The nanobody covered a largely acidic surface of the bacterial DNA repair protein RadC, formed by a helix, a neighbouring strand with the short helix that follows it, and adjoining loops.

Target sequence: MSDNTTIEPSPSLAEVKLSYKSKKPTGSFPQVTSPDEAEQVLRQVWNNDHIQLREEFVVLLLNNNKHCIGWSKISSGGTTATIVDPSAIFQVALLANATSIVVAHNHPSGNLDPSKADKTLTQRIKKSGDMLGITLEDHIILTADGYVSFRAKGLL

Starting nanobody sequence: EVQLLESGGGLVQPGGSLRLSCAASGRTFDISAMGWFRQAPGKGREFVATIRWSFGRTYYGDSVKGRFTISRDNSKNTAYLQMNSLRAEDTAVYYCAAQDEEGGSLRLPEYFAYWGQGTQVTVSS

This is the structural model for those sequences.
Amino acid sequence: MSDNTTIEPSPSLAEVKLSYKSKKPTGSFPQVTSPDEAEQVLRQVWNNDHIQLREEFVVLLLNNNKHCIGWSKISSGGTTATIVDPSAIFQVALLANATSIVVAHNHPSGNLDPSKADKTLTQRIKKSGDMLGITLEDHIILTADGYVSFRAKGLL
Amino acid sequence: EVQLLESGGGLVQPGGSLRLSCAASGRTFDISAMGWFRQAPGKGREFVATIRWSFGRTYYGDSVKGRFTISRDNSKNTAYLQMNSLRAEDTAVYYCAAQDEEGGSLRLPEYFAYWGQGTQVTVSS
Repeated sequence: MSDNTTIEPSPSLAEVKLSYKSKKPTGSFPQVTSPDEAEQVLRQVWNNDHIQLREEFVVLLLNNNKHCIGWSKISSGGTTATIVDPSAIFQVALLANATSIVVAHNHPSGNLDPSKADKTLTQRIKKSGDMLGITLEDHIILTADGYVSFRAKGLL
Repeated sequence: EVQLLESGGGLVQPGGSLRLSCAASGRTFDISAMGWFRQAPGKGREFVATIRWSFGRTYYGDSVKGRFTISRDNSKNTAYLQMNSLRAEDTAVYYCAAQDEEGGSLRLPEYFAYWGQGTQVTVSS
């Protein structure tokens, strides 16, 4: 009497998988252990045509040995505080299995002073990272002719 | 403290070349950048060139780009400014300067903690 037909899984059910793959050995990636090393990597990945054009926000993804295993541009245009969501930063950090991050944005005007919005965003990112076990190592403000490190200025 | 010893200034004809040197002594492990500013009589201090100590990234003022080259020798704690195609408007006192903090502007003098006494460069017309 009873039909032993197994109910097929619903076709609306999704399976989510995570992966990260690099074509290069981890030891070939640059180490980021200081603000100057962070600036060097940031200038390699930043589009120089945009530094004086508009604000952009970038994250560097670090492993336990402080090698930069990846990077991502999180936003472009607008003010940093209004268009940067910490969840967007930590989506990429978690997918790459980063243990720490450096974040950066540029000031097209050349002004090196952090704004109140920059400081508030930095604290939100730090707090979110602390809860996830991902250390915010620094926040770099980049200009065409210089940079500011939140860590070196005691703002972090 | 860091002390900066400048050399290489002098008198040169237009189109000529000079090479300035700036040797750092004292607590040189703290140096993050070195460079030159210049001041002509009756004018303000002008950014000339700066080099980041760690990786050798260079920055130049618009008036000297293409004619001047800054370099460094970390083993001697010395920066060099090669000045080619000199012009009368290059006449000034050239001050070597150094930063001891990571970051900051490489073109604004208030970000430089240490200064040499200056060396005169004169380009006779």

Structures and outcomes alike came from computational predictions evaluated at the interface, and none was measured. Numbering runs sequentially along each chain, without an antibody scheme.

Initially, the binder's CDR2 lay against the helix carrying target Asp36, Glu37, Glu39, Gln40 and Arg43. CDR3 ran along target Asp145 to Tyr147 and also reached Leu112 and Lys153. Each variant was compared with the parent sequence, meaning the best design up to that point, and edits were discarded unless stated otherwise.

G104K, in CDR3, scored below the parent sequence. Binder Gly104 had made a backbone-to-backbone hydrogen bond with target Tyr147, whereas the lysine variant could not be placed reliably. A side chain may have obstructed the close approach of the two main chains.

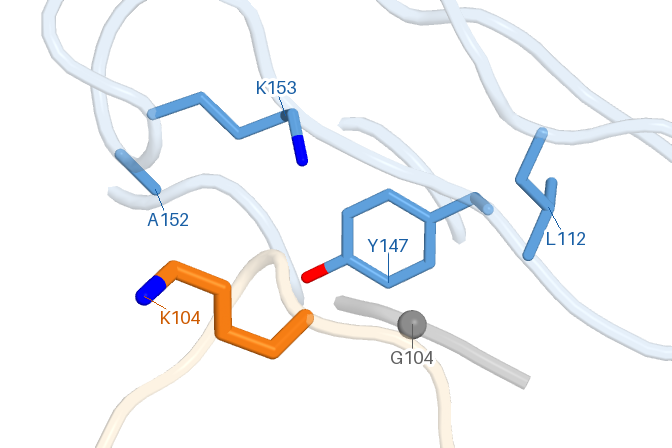
G104K beside target Leu112, Tyr147, Ala152 and Lys153, with the old side chain in gray, the new one in orange and target residues in blue. Only one of the repeated predictions is pictured each time, with dashes for its possible hydrogen bonds; a bond that most other predictions lack is treated as absent in the text.

S105H also scored below the parent. Ser105 in CDR3 had only grazed target Leu112, Asp145 and Gly146, yet histidine left the binding arrangement uncertain, possibly because there was too little room for a ring.

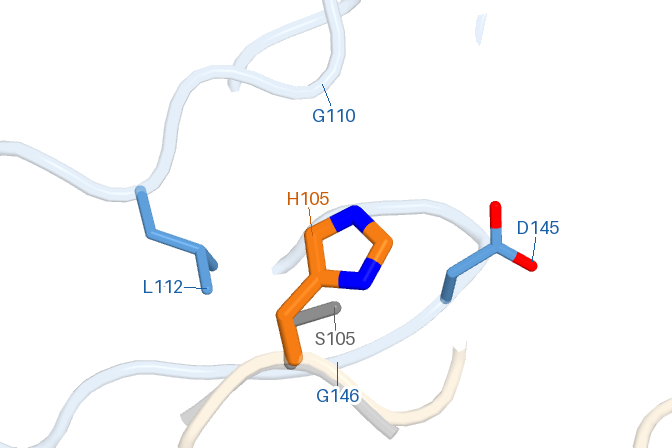
S105H with target Gly110, Leu112, Asp145 and Gly146.

With R107Y, the score fell below the parent's. Arg107 in CDR3 had rested against target Asp145 and formed a salt bridge with it. Tyrosine cannot supply that positive charge, which may explain why no dependable complex was predicted.

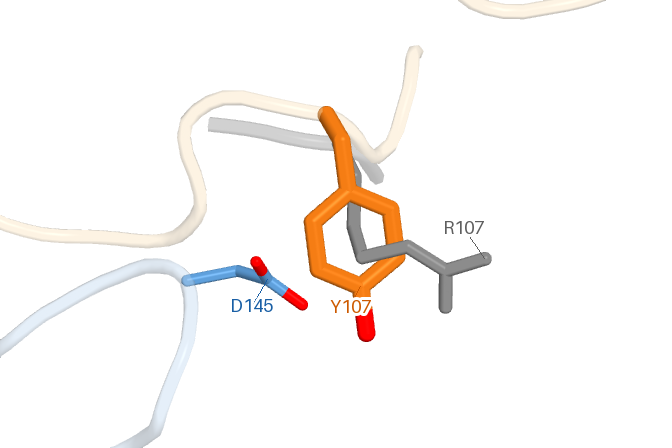
R107Y with target Asp145.

L106V scored above the parent and was carried forward. Valine kept this CDR3 position's main-chain hydrogen bond to target Asp145. Binder Glu102 gained a backbone hydrogen bond with Ser149 and contact with Ala152 and Lys153, while leaving Pro35. The hydrogen bond from binder Tyr59 to Glu39 and the salt bridge from binder Glu101 to Lys153 were lost. The shorter, β-branched side chain may have helped by reseating the loop along the strand.

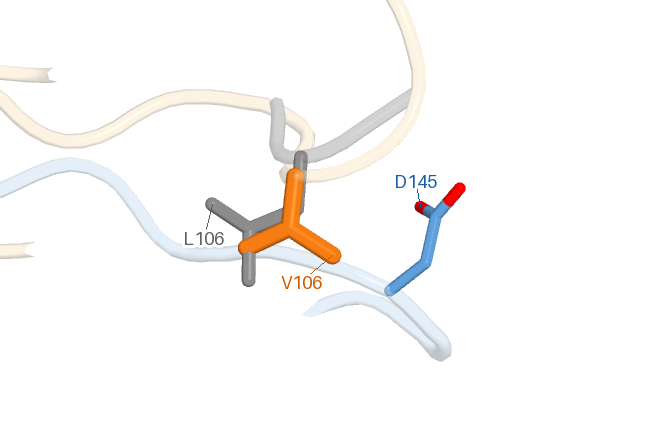
L106V with target Asp145.

S54R, in CDR2, scored above the valine-bearing parent and was retained. Serine had hydrogen-bonded to target Asp36, whereas arginine formed salt bridges with both Asp36 and Glu37 and lay against the latter. Binder Phe55 gained packing on Asp36 and binder Arg57 on Arg43, although the new bond to Ser149 disappeared. A long cationic side chain plausibly suited the two adjacent carboxylates.

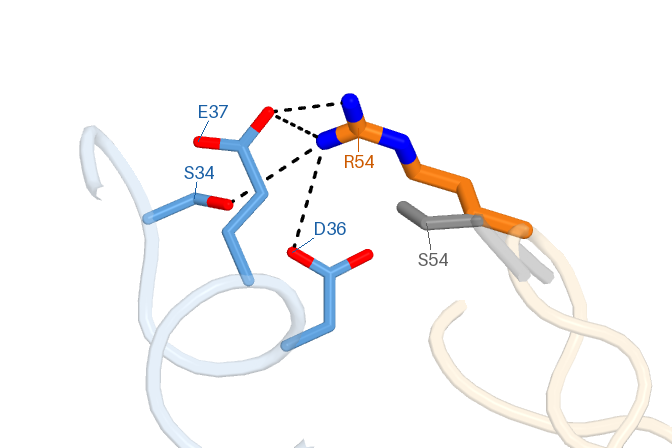
S54R with target Ser34, Asp36 and Glu37.

R107K scored about level with the parent, so arginine stayed. Lysine preserved the packing and salt bridge at target Asp145, suggesting that either cation could serve. Elsewhere, binder Arg54 lost its bridge to Asp36 and binder Glu102 shifted its contacts from Ala152 to Pro35 and Asp36, with no clear net effect.

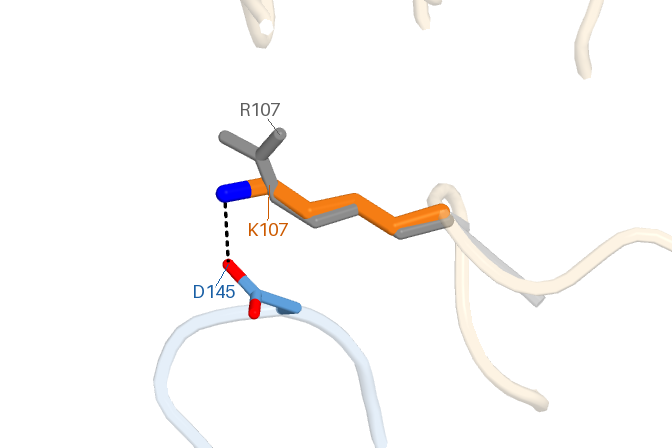
R107K with target Asp145.

S105K scored far below the parent. Replacing the lightly contacting serine with lysine gave no trustworthy placement, despite the nearby negative charge of target Asp145. Together with the histidine result, this suggested that small size mattered here.

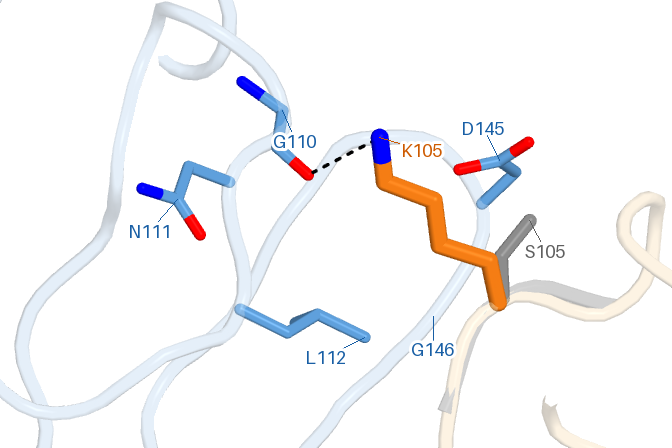
S105K with target Gly110, Asn111, Leu112, Asp145 and Gly146.

R57S, in CDR2, dropped the score far below the parent's. Binder Arg57 had lain against target Arg43 despite their like charges, and serine made no persistent contact. Guanidinium groups can stack on one another, so the packing may have outweighed the repulsion.

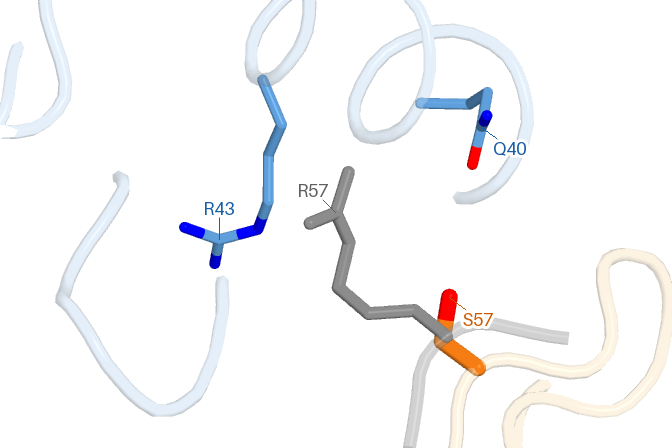
R57S with target Gln40 and Arg43.

G103F likewise scored far below the parent. Gly103 in CDR3 had by then only brushed target Tyr147, and with phenylalanine the complex was not reliably defined. The ring may have crowded the strand, or the loop may have needed glycine's backbone freedom.

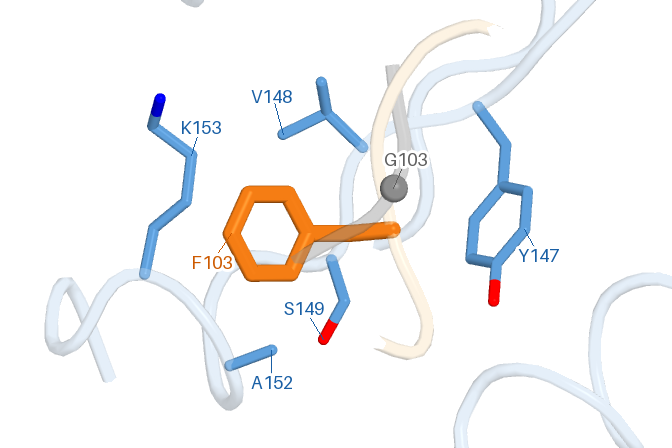
G103F with target Tyr147, Val148, Ser149, Ala152 and Lys153.

For Y111R, the score was far below the parent's. Tyr111 in CDR3 had packed against target Leu112, while the arginine variant found no convincing position on the target. A long, positively charged side chain may have been poorly accommodated beside that leucine.

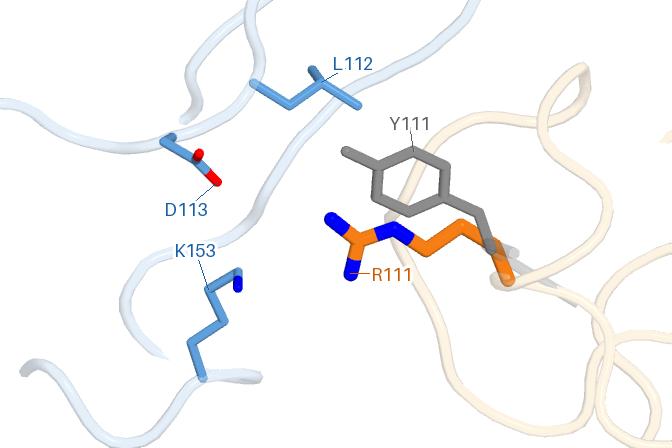
Y111R with target Leu112, Asp113 and Lys153.

R57K scored far below the parent as well. Lysine kept the charge but, like serine, held no lasting contact where arginine had met target Arg43. A close approach between binder Glu101 and target Asp36, both acidic, also disappeared, without rescuing the score. The two substitutions pointed to arginine's flat guanidinium group as the useful feature.

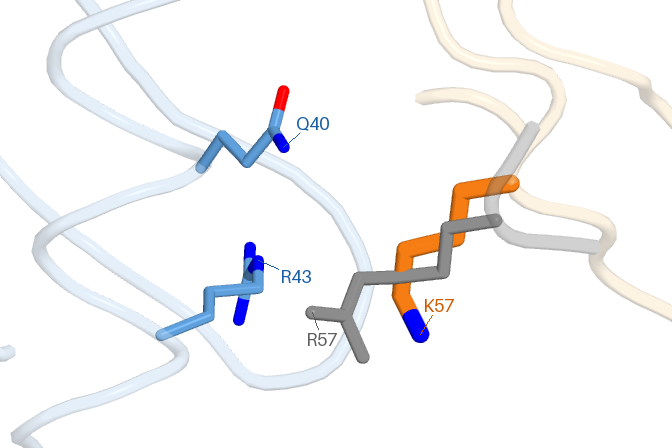
R57K with target Gln40 and Arg43.

R54L came in below the parent. Leucine gave up the salt bridges to target Asp36 and Glu37 and scarcely reached either residue. Binder Ser32 gained a hydrogen bond to Asp36, but Phe55 lost its packing on Asp36 and Arg57 its packing on Arg43. A nonpolar group appeared ill matched to this acidic site.

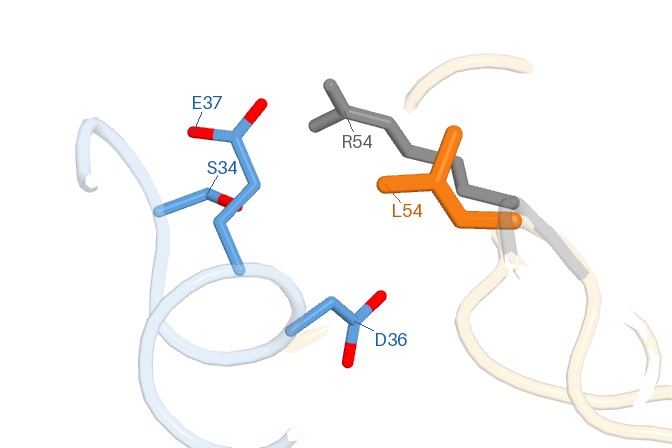
R54L with target Ser34, Asp36 and Glu37.

G104S scored far below the parent. Even this small addition, at the glycine that bonded to the backbone of target Tyr147, left the binder without a reliable placement. As lysine had also scored lower, the position probably required glycine's conformation or its lack of a side chain.

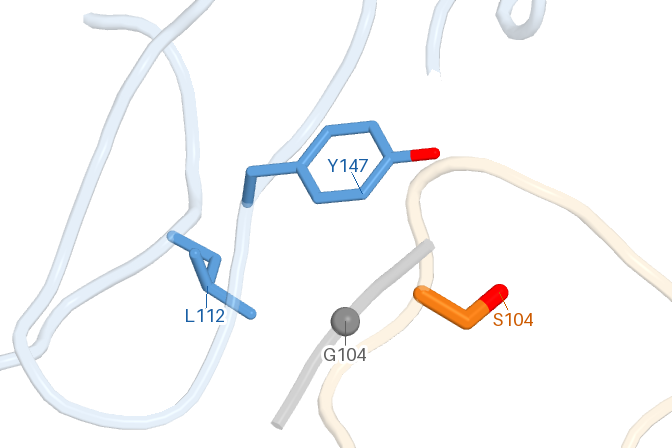
G104S with target Leu112 and Tyr147.

R54I put the score far below the parent's. Isoleucine made only glancing contact with target Asp36 and neither salt bridge, and new hydrogen bonds from binder Ser32 to Asp36 and Tyr147 did not compensate. This again argued for a cation, although the contacts did not explain why the drop exceeded that with leucine.

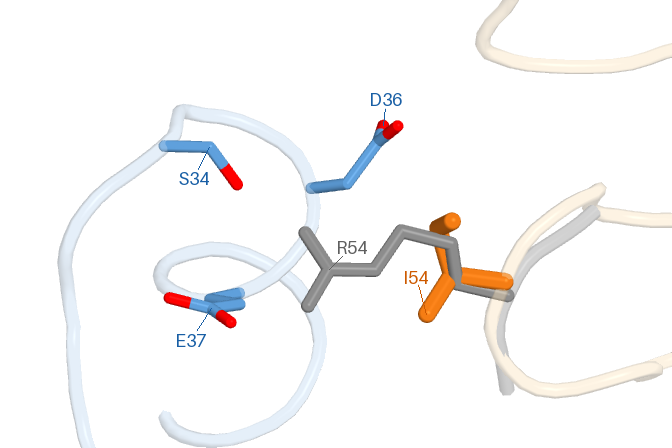
R54I with target Ser34, Asp36 and Glu37.

E102A, in CDR3, scored above the parent and joined L106V and S54R in the new parent sequence. Alanine kept glutamate's packing on target Ala152 and restored the backbone hydrogen bond with Ser149. Binder Glu101 gained contact with Pro35 and a backbone hydrogen bond to Tyr147, while Arg54 lost its bridge to Asp36. Removing bulk and negative charge may have let the loop settle more closely along the strand.

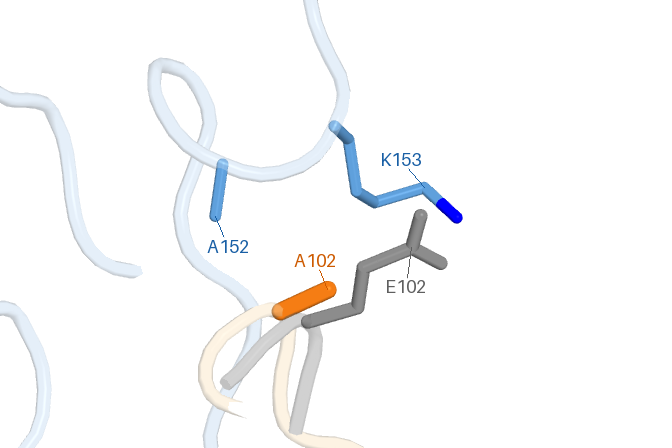
E102A with target Ala152 and Lys153.

R52Y, in CDR2, scored below that parent. Tyrosine still packed on target Tyr147 but forfeited arginine's salt bridge with Glu39. Binder Glu101 also lost its bond to Tyr147, though Arg54 regained its bridge to Asp36. Packing alone apparently could not replace the charge pair.

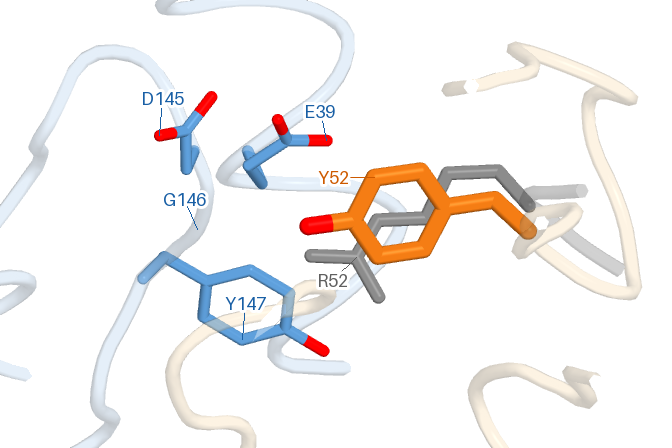
R52Y with target Glu39, Asp145, Gly146 and Tyr147.

R107K, tested in the updated parent, again scored neither clearly above nor below it and was not adopted. Lysine reproduced arginine's contacts with target Asp145. This time binder Arg54 recovered its bridge to Asp36, which suggested that this particular bridge had little bearing on the score.

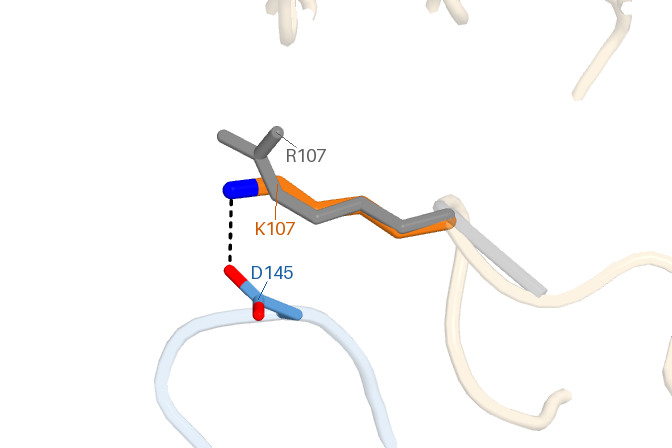
R107K with target Asp145.

Y111D left the score essentially unchanged, and tyrosine was kept. Aspartate hardly met target Leu112, on which tyrosine had packed, so that packing seemed dispensable. The large drop with arginine therefore more likely reflected its length or positive charge, although the contacts did not establish which.

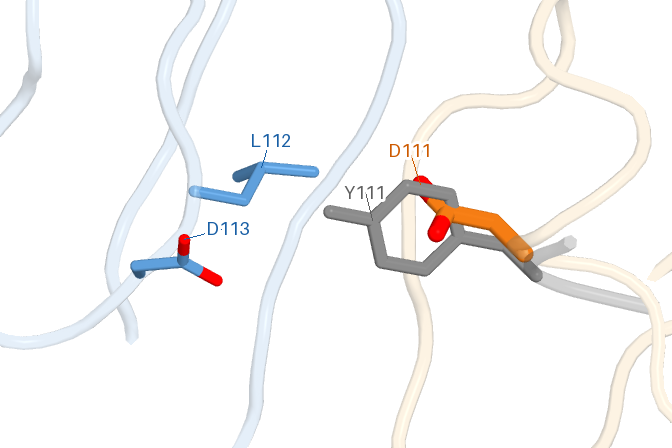
Y111D with target Leu112 and Asp113.

The best design carried S54R, E102A and L106V. It scored far above the starting nanobody, and its predicted interface was of moderate confidence.

Final nanobody sequence: EVQLLESGGGLVQPGGSLRLSCAASGRTFDISAMGWFRQAPGKGREFVATIRWRFGRTYYGDSVKGRFTISRDNSKNTAYLQMNSLRAEDTAVYYCAAQDEAGGSVRLPEYFAYWGQGTQVTVSS

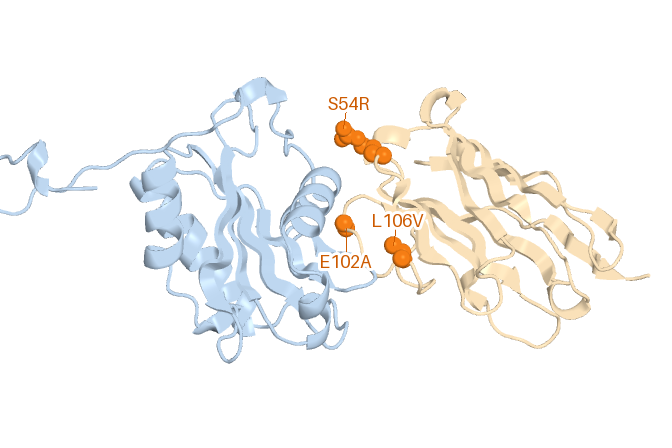
The whole final complex, with the target in pale blue, the binder in pale orange and side chains that differ from the start as orange spheres.

Overall, the predictions favored positive side chains opposite the target's carboxylates: binder Arg52 at Glu39, Arg54 at Glu37, and either arginine or lysine at position 107 for Asp145. Binder Phe55, which was never varied, lay across Asp36, Glu37 and Gln40. Position 57 favored arginine specifically, packed against target Arg43 despite the shared charge.

Along the target strand, the predictions favored a compact CDR3 making backbone hydrogen bonds, from binder Ala102 to Ser149, Glu101 and Gly104 to Tyr147, and Val106 to Asp145. Alanine at 102, glycine at 103 and 104, serine at 105 and valine at 106 suited this stretch, while position 111 accepted tyrosine or aspartate. The predicted liabilities were larger side chains at 103 to 105, aliphatic residues at 54, tyrosine in place of the cation at 52 or 107, serine or lysine at 57, and arginine at 111.